Substitutions in a nanobody against a RelE/StbE family toxin

The target was a bacterial mRNA interferase toxin of the RelE/StbE family, from a type II toxin-antitoxin system.

Target sequence: MAGYSIFFRKSVEKDLSGIPKKDVMKILGRIKDLENDPRPPGSEKLTGQERYRLRQRKYRIVYTIQDDELTVWIVTIGHGKDVYR

Starting nanobody, numbered sequentially along the chain: AVQLQASGGGFVQPGGSLRLSCAASGFTFSLYSIGWFRQAPGKEREFVSAILYFAGDTYYADSVKGRFTISRDNSKNTVYLQMNSLRAEDTATYYCAARLGSVDDSADGYDYWGQGTQVTVSS

All structures here were modeled, and every effect on binding should be read as a prediction rather than a measurement.

The first design carried T28H in the nanobody's CDR1, where threonine had rested against target F8 and E13. Predicted affinity was far lower, and the starting design remained the running best. The variant could not be placed reliably on the target, possibly because a rigid ring needed more room than the compact threonine.

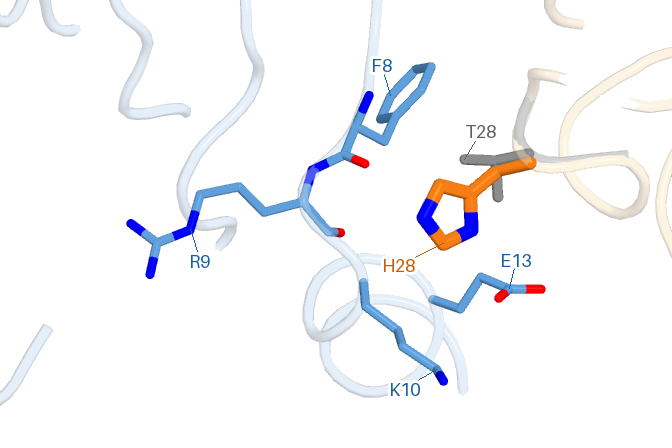
T28H laid onto the earlier design's pose, with the old side chain gray, the new one orange, and target F8, R9, K10 and E13 blue. The close-ups each come from a single predicted structure, whose polar contacts are dashed; the text goes by what most predictions agree on, which may be fewer bonds.

T28R replaced the same threonine beside target F8 and E13 with a long, positively charged side chain. Again predicted affinity was much lower, and no dependable binding mode emerged. Arginine could in principle have paired with E13, but the two results together suggested that small size mattered more here.

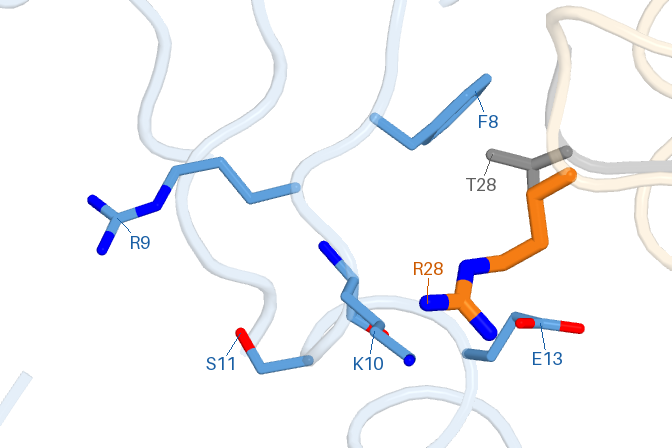
T28R laid onto the earlier design's pose, near target F8, R9, K10, S11 and E13.

The next design combined T28H with S102E in CDR3. The threonine had touched target F8 and E13, and the serine target M25. The pair gave far lower predicted affinity and an uncertain complex. Because T28H alone had already been damaging, the effect of the glutamate could not be judged, except that it provided no rescue.

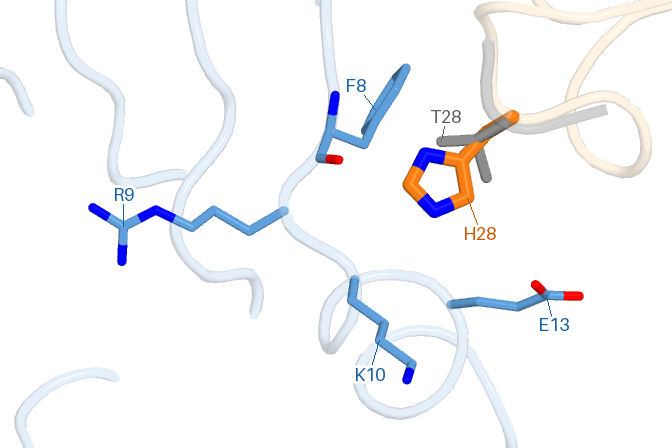
T28H with target F8, R9, K10 and E13.

In CDR2, D57P replaced an aspartate that only grazed target K21. Predicted affinity was far lower, with no trustworthy placement of the nanobody. So slight a contact hardly explained the loss. Proline restricts the backbone and lacks an amide hydrogen, so it may have distorted the loop.

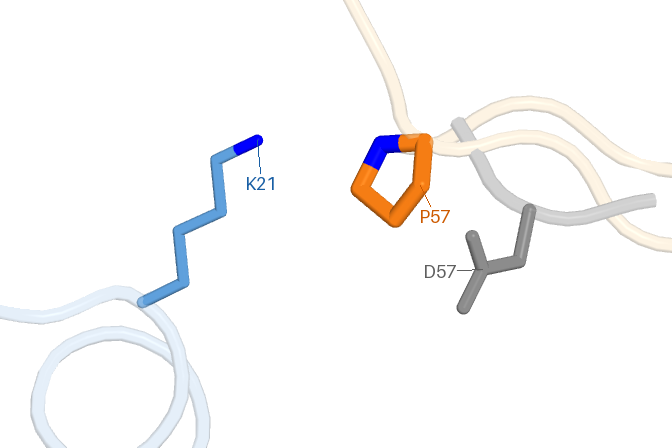
D57P beside target K21.

S30K in CDR1 and G56Y in CDR2 were made together. The serine had formed a hydrogen bond with target E13, while the glycine had lain at the edge of target K21. This design had much lower predicted affinity, and its contacts could not be assigned. Either the loss of the short hydrogen-bonding side chain or the added bulk at a glycine position could have been responsible.

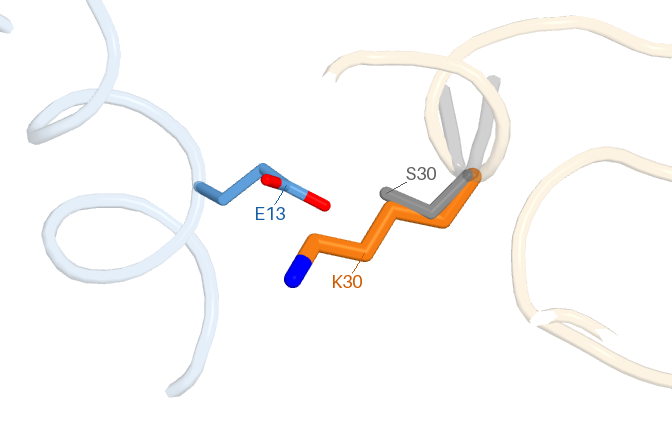
S30K laid onto the earlier design's pose, beside target E13.

S102W put tryptophan in place of the CDR3 serine that lay against target M25. The result was a far lower predicted affinity, without a well-defined complex. Aromatic rings often pack well with methionine, but this position probably lacked the space for one so large.

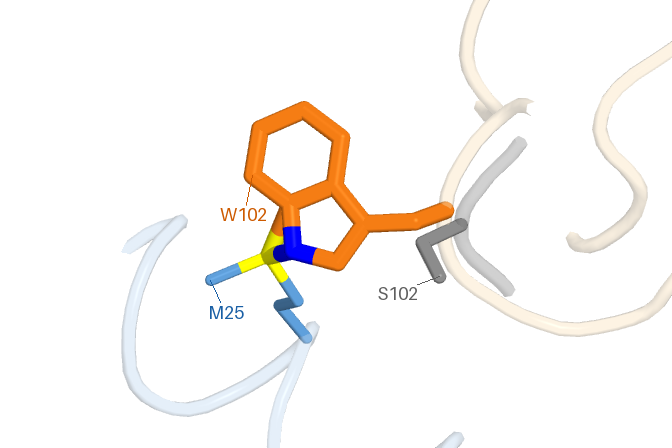
S102W next to target M25.

Another design paired Y53F in CDR2 with R99E in CDR3. The tyrosine had hydrogen-bonded to the backbone of target K21 and M25 and contacted V24, M25 and L28. The arginine had lain against target K32 despite their shared positive charge. Predicted affinity was much lower, and the binding geometry was unresolved. Offering K32 an opposite charge looked favorable on paper, but its effect could not be separated from removal of the tyrosine hydroxyl.

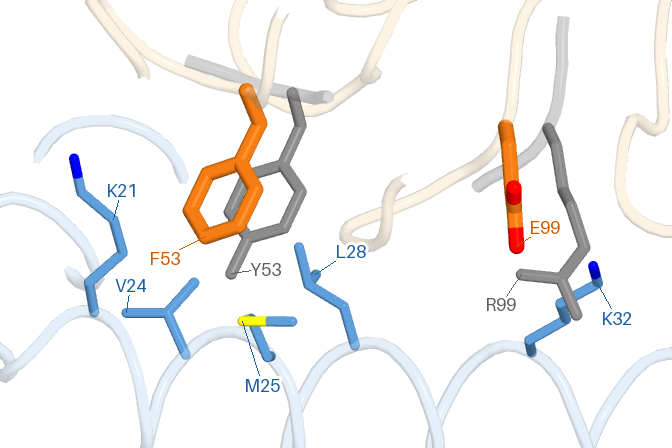
Y53F and R99E with target K21, V24, M25, L28 and K32.

R99N changed only the arginine beside target K32, substituting a short, neutral amide. Predicted affinity was again far lower, and no reliable complex was obtained. The long arginine side chain may have supplied packing or loop support that outweighed the repulsion between like charges.

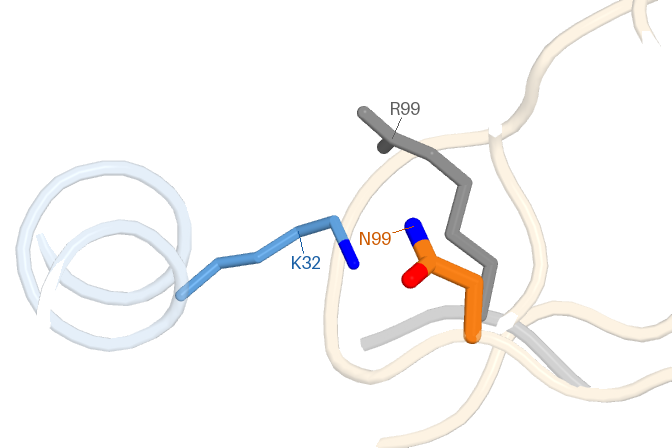
R99N laid onto the earlier design's pose, beside target K32.

Y53G removed the whole CDR2 side chain that had contacted target V24, M25 and L28 and bonded to the backbone of K21 and M25. Predicted affinity was higher, and this design became the running best. The glycine made no persistent contact, but neighboring nanobody F54 now reached target K21. Less bulk or greater backbone freedom may have let the loop settle more comfortably against the target helix, enough to repay the lost hydrogen bonds.

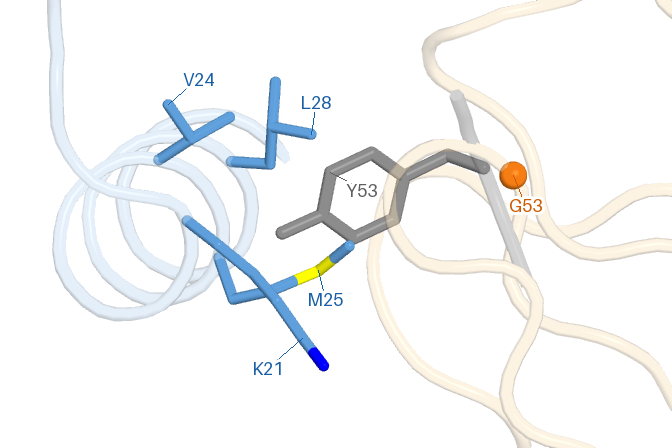
Y53G with target K21, V24, M25 and L28.

With Y53G carried forward, L100H replaced a CDR3 leucine nestled among target I6, F8, I31 and K32. Predicted affinity was far lower than that of the running best. The variant had no convincing bound arrangement, probably because a polar ring was poorly suited to this largely hydrophobic patch between strand and helix.

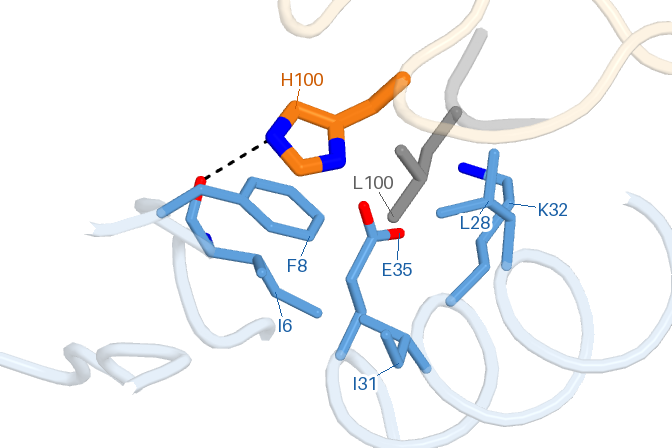
L100H among target I6, F8, L28, I31, K32 and E35.

D111N neutralized a CDR3 aspartate that formed a salt bridge with target K32 but also lay near the negative charge of target E35. Much lower predicted affinity followed. The asparagine hydrogen-bonded to both residues, while the bond from the nanobody's G109 backbone to K32 disappeared. The new bonds apparently did not make up for losing that link and the salt bridge together.

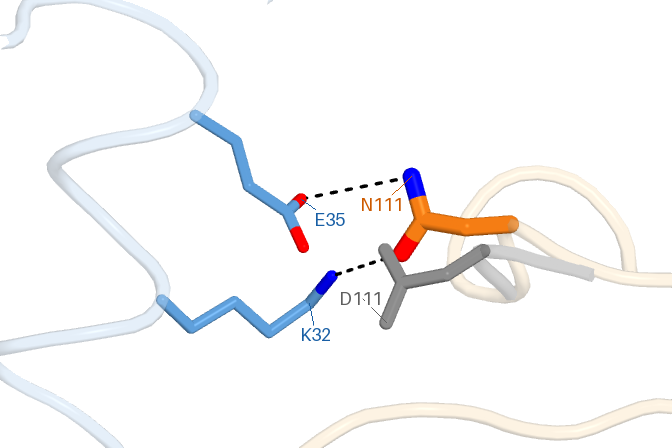
D111N with target K32 and E35.

F54W enlarged the CDR2 aromatic residue that touched target K21, V24 and M25. Predicted affinity was higher, so F54W joined Y53G in the running best. The tryptophan kept the contacts with K21 and V24 and reached target L16 in place of M25, while nanobody T28 picked up a contact with target F8. The broader ring probably covered more of the nonpolar surface between the two helical segments.

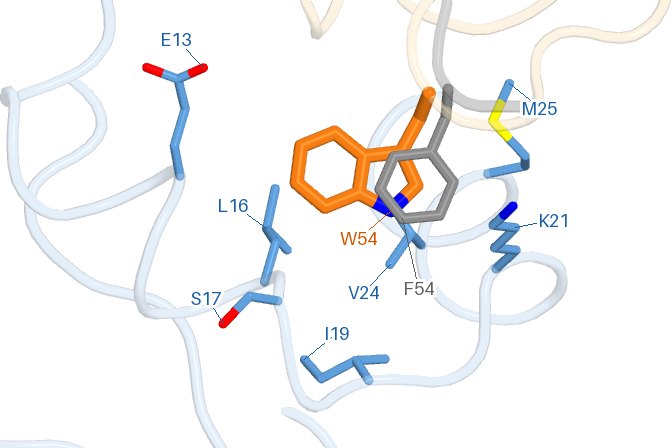
F54W among target E13, L16, S17, I19, K21, V24 and M25.

On this background, R99A trimmed the arginine lying against target K32 to a methyl group. The design had lower predicted affinity and was set aside. Alanine scarcely reached K32, and nanobody L100 lost its contact with target I6, although nanobody W54 gained one with target S17. This suggested that the arginine helped to position the adjacent leucine.

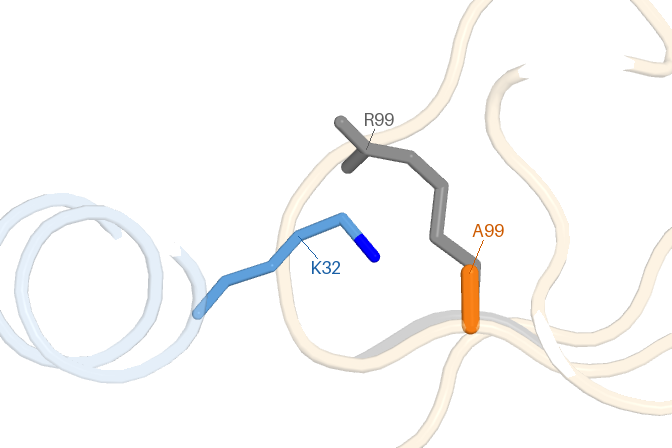
R99A beside target K32.

R99H placed a ring at the same site next to target K32. Predicted affinity was far lower. Histidine still touched K32, so the contacts did not explain why it fared worse than alanine. Across the substitutions at this position, relieving the apparent charge conflict had never brought a benefit.

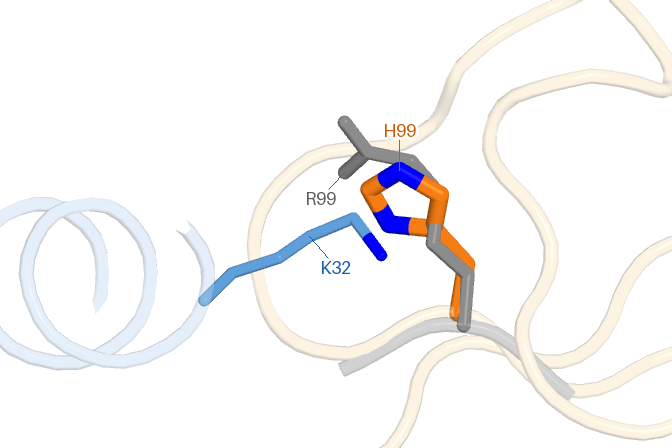
R99H beside target K32.

Y32I in CDR1 was combined with D111Y in CDR3. Nanobody Y32 had hydrogen-bonded to the backbone of target I6, and the aspartate had paired with target K32 close to E35. Together they gave much lower predicted affinity, and the mode of binding was uncertain. Removing a ring at one site, or exchanging a salt bridge for a bulky ring at the other, might each have disturbed the fit.

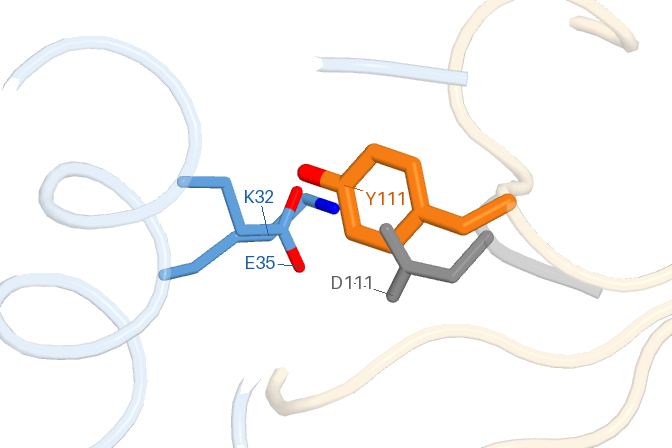
D111Y laid onto the earlier design's pose, near target K32 and E35.

The next design coupled I34M with D111T. Nanobody I34, in CDR1, had no lasting contact with the target, whereas the aspartate sat by target K32 and E35. Predicted affinity was higher, and both substitutions entered the running best. The methionine likewise made no steady contact, while the threonine hydrogen-bonded to K32 and E35 and packed against E35. Nanobody L31 and W54 gained contacts with target E13 and S17, respectively, and nanobody L100 lost its contact with target I31. Packing against E35, which asparagine had lacked, may have helped, but so might an internal adjustment around M34, and neither substitution was tested alone.

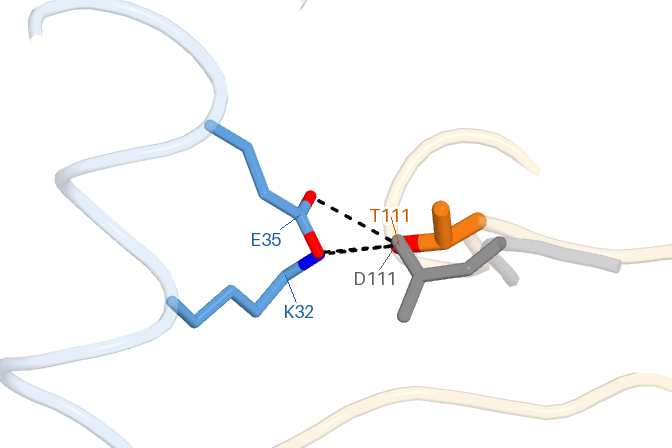
D111T with target K32 and E35.

T111I exchanged the threonine bonded to target K32 and E35 for a nonpolar residue that also branches at the beta carbon. Predicted affinity was about the same, and the running best kept threonine. Isoleucine still leaned on E35 but made neither hydrogen bond, and nanobody L31 lost contacts with target E13 and L28. Branched shape and packing therefore seemed more important here than hydrogen bonding.

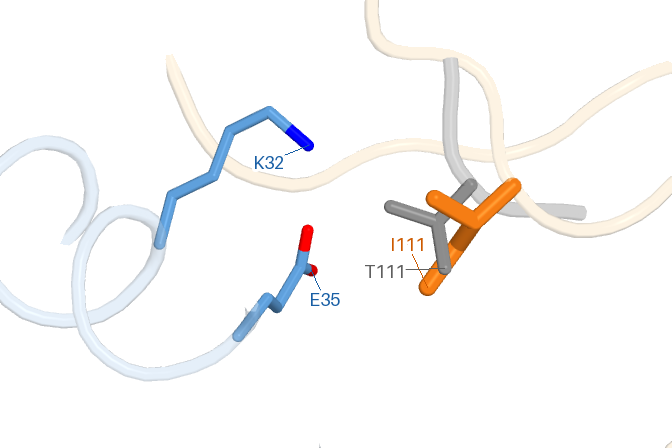
T111I with target K32 and E35.

G101S added a small side chain to a CDR3 glycine that lightly brushed target M25, L28 and G29. This time predicted affinity was lower. The serine hydrogen-bonded to the backbone of M25 and G29 and touched L28, but nanobody L31 lost its contacts with target E13 and L28. Even a small addition so close to the helix may have displaced more useful packing nearby.

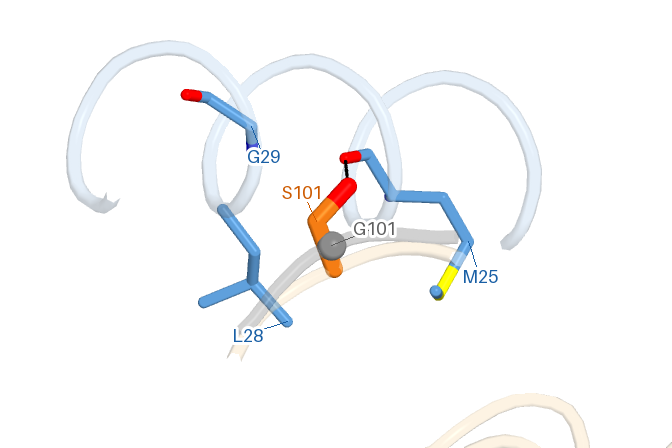
G101S with target M25, L28 and G29.

Y32F removed the hydroxyl from the CDR1 tyrosine that bonded to the backbone of target I6. Predicted affinity was essentially unchanged, and the substitution was not carried forward. Phenylalanine made only glancing contact with target I6 and F8, and nanobody T111 lost its hydrogen bond to target K32. Neither bond appeared to contribute much on this background.

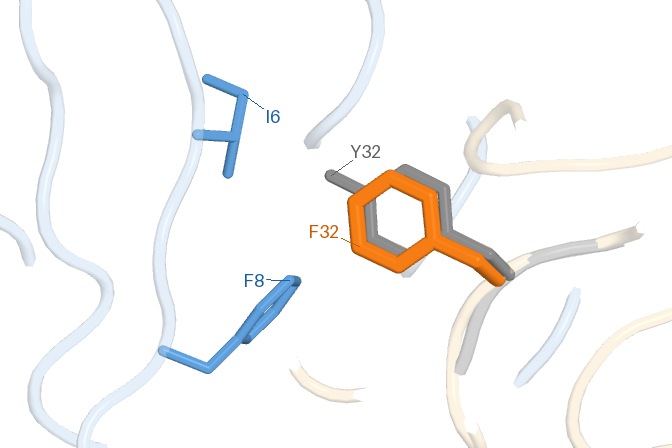
Y32F with target I6 and F8.

The best design overall carried I34M, Y53G, F54W and D111T. Its predicted affinity was far higher than that of the starting nanobody, and its interface was modeled with confidence.

Final sequence: AVQLQASGGGFVQPGGSLRLSCAASGFTFSLYSMGWFRQAPGKEREFVSAILGWAGDTYYADSVKGRFTISRDNSKNTVYLQMNSLRAEDTATYYCAARLGSVDDSADGYTYWGQGTQVTVSS

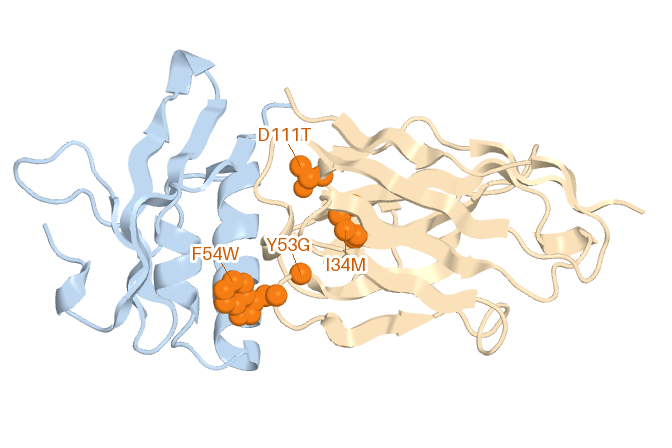
The whole final complex, with the target pale blue, the nanobody pale orange, and the side chains that differ from the start as orange spheres.

For this target, the predictions favored hydrophobic coverage by all three nanobody loops. L31 lay against target F8, E13, L16 and L28, and L100 against target I6, F8 and K32. A large aromatic residue at nanobody position 54 spanned target E13, L16, S17, K21 and V24, while nanobody L52 and A55 covered target M25. Around these contacts the nanobody did best with small residues: threonine at 28 and serine at 30 beside target E13, glycine at 53 and 101, and serine at 102. Near target K32 and E35, the predictions favored arginine at nanobody position 99 despite its charge, and a beta-branched residue at 111, at least in the company of M34. Either tyrosine or phenylalanine served at nanobody position 32.

The predictions argued against bulk at nanobody positions 28 and 102, proline at 57, a polar ring at 100, asparagine at 111 and shorter replacements for R99. They also gave little reason to add hydrogen bonds at the expense of packing, since close fit appeared to matter more on this surface.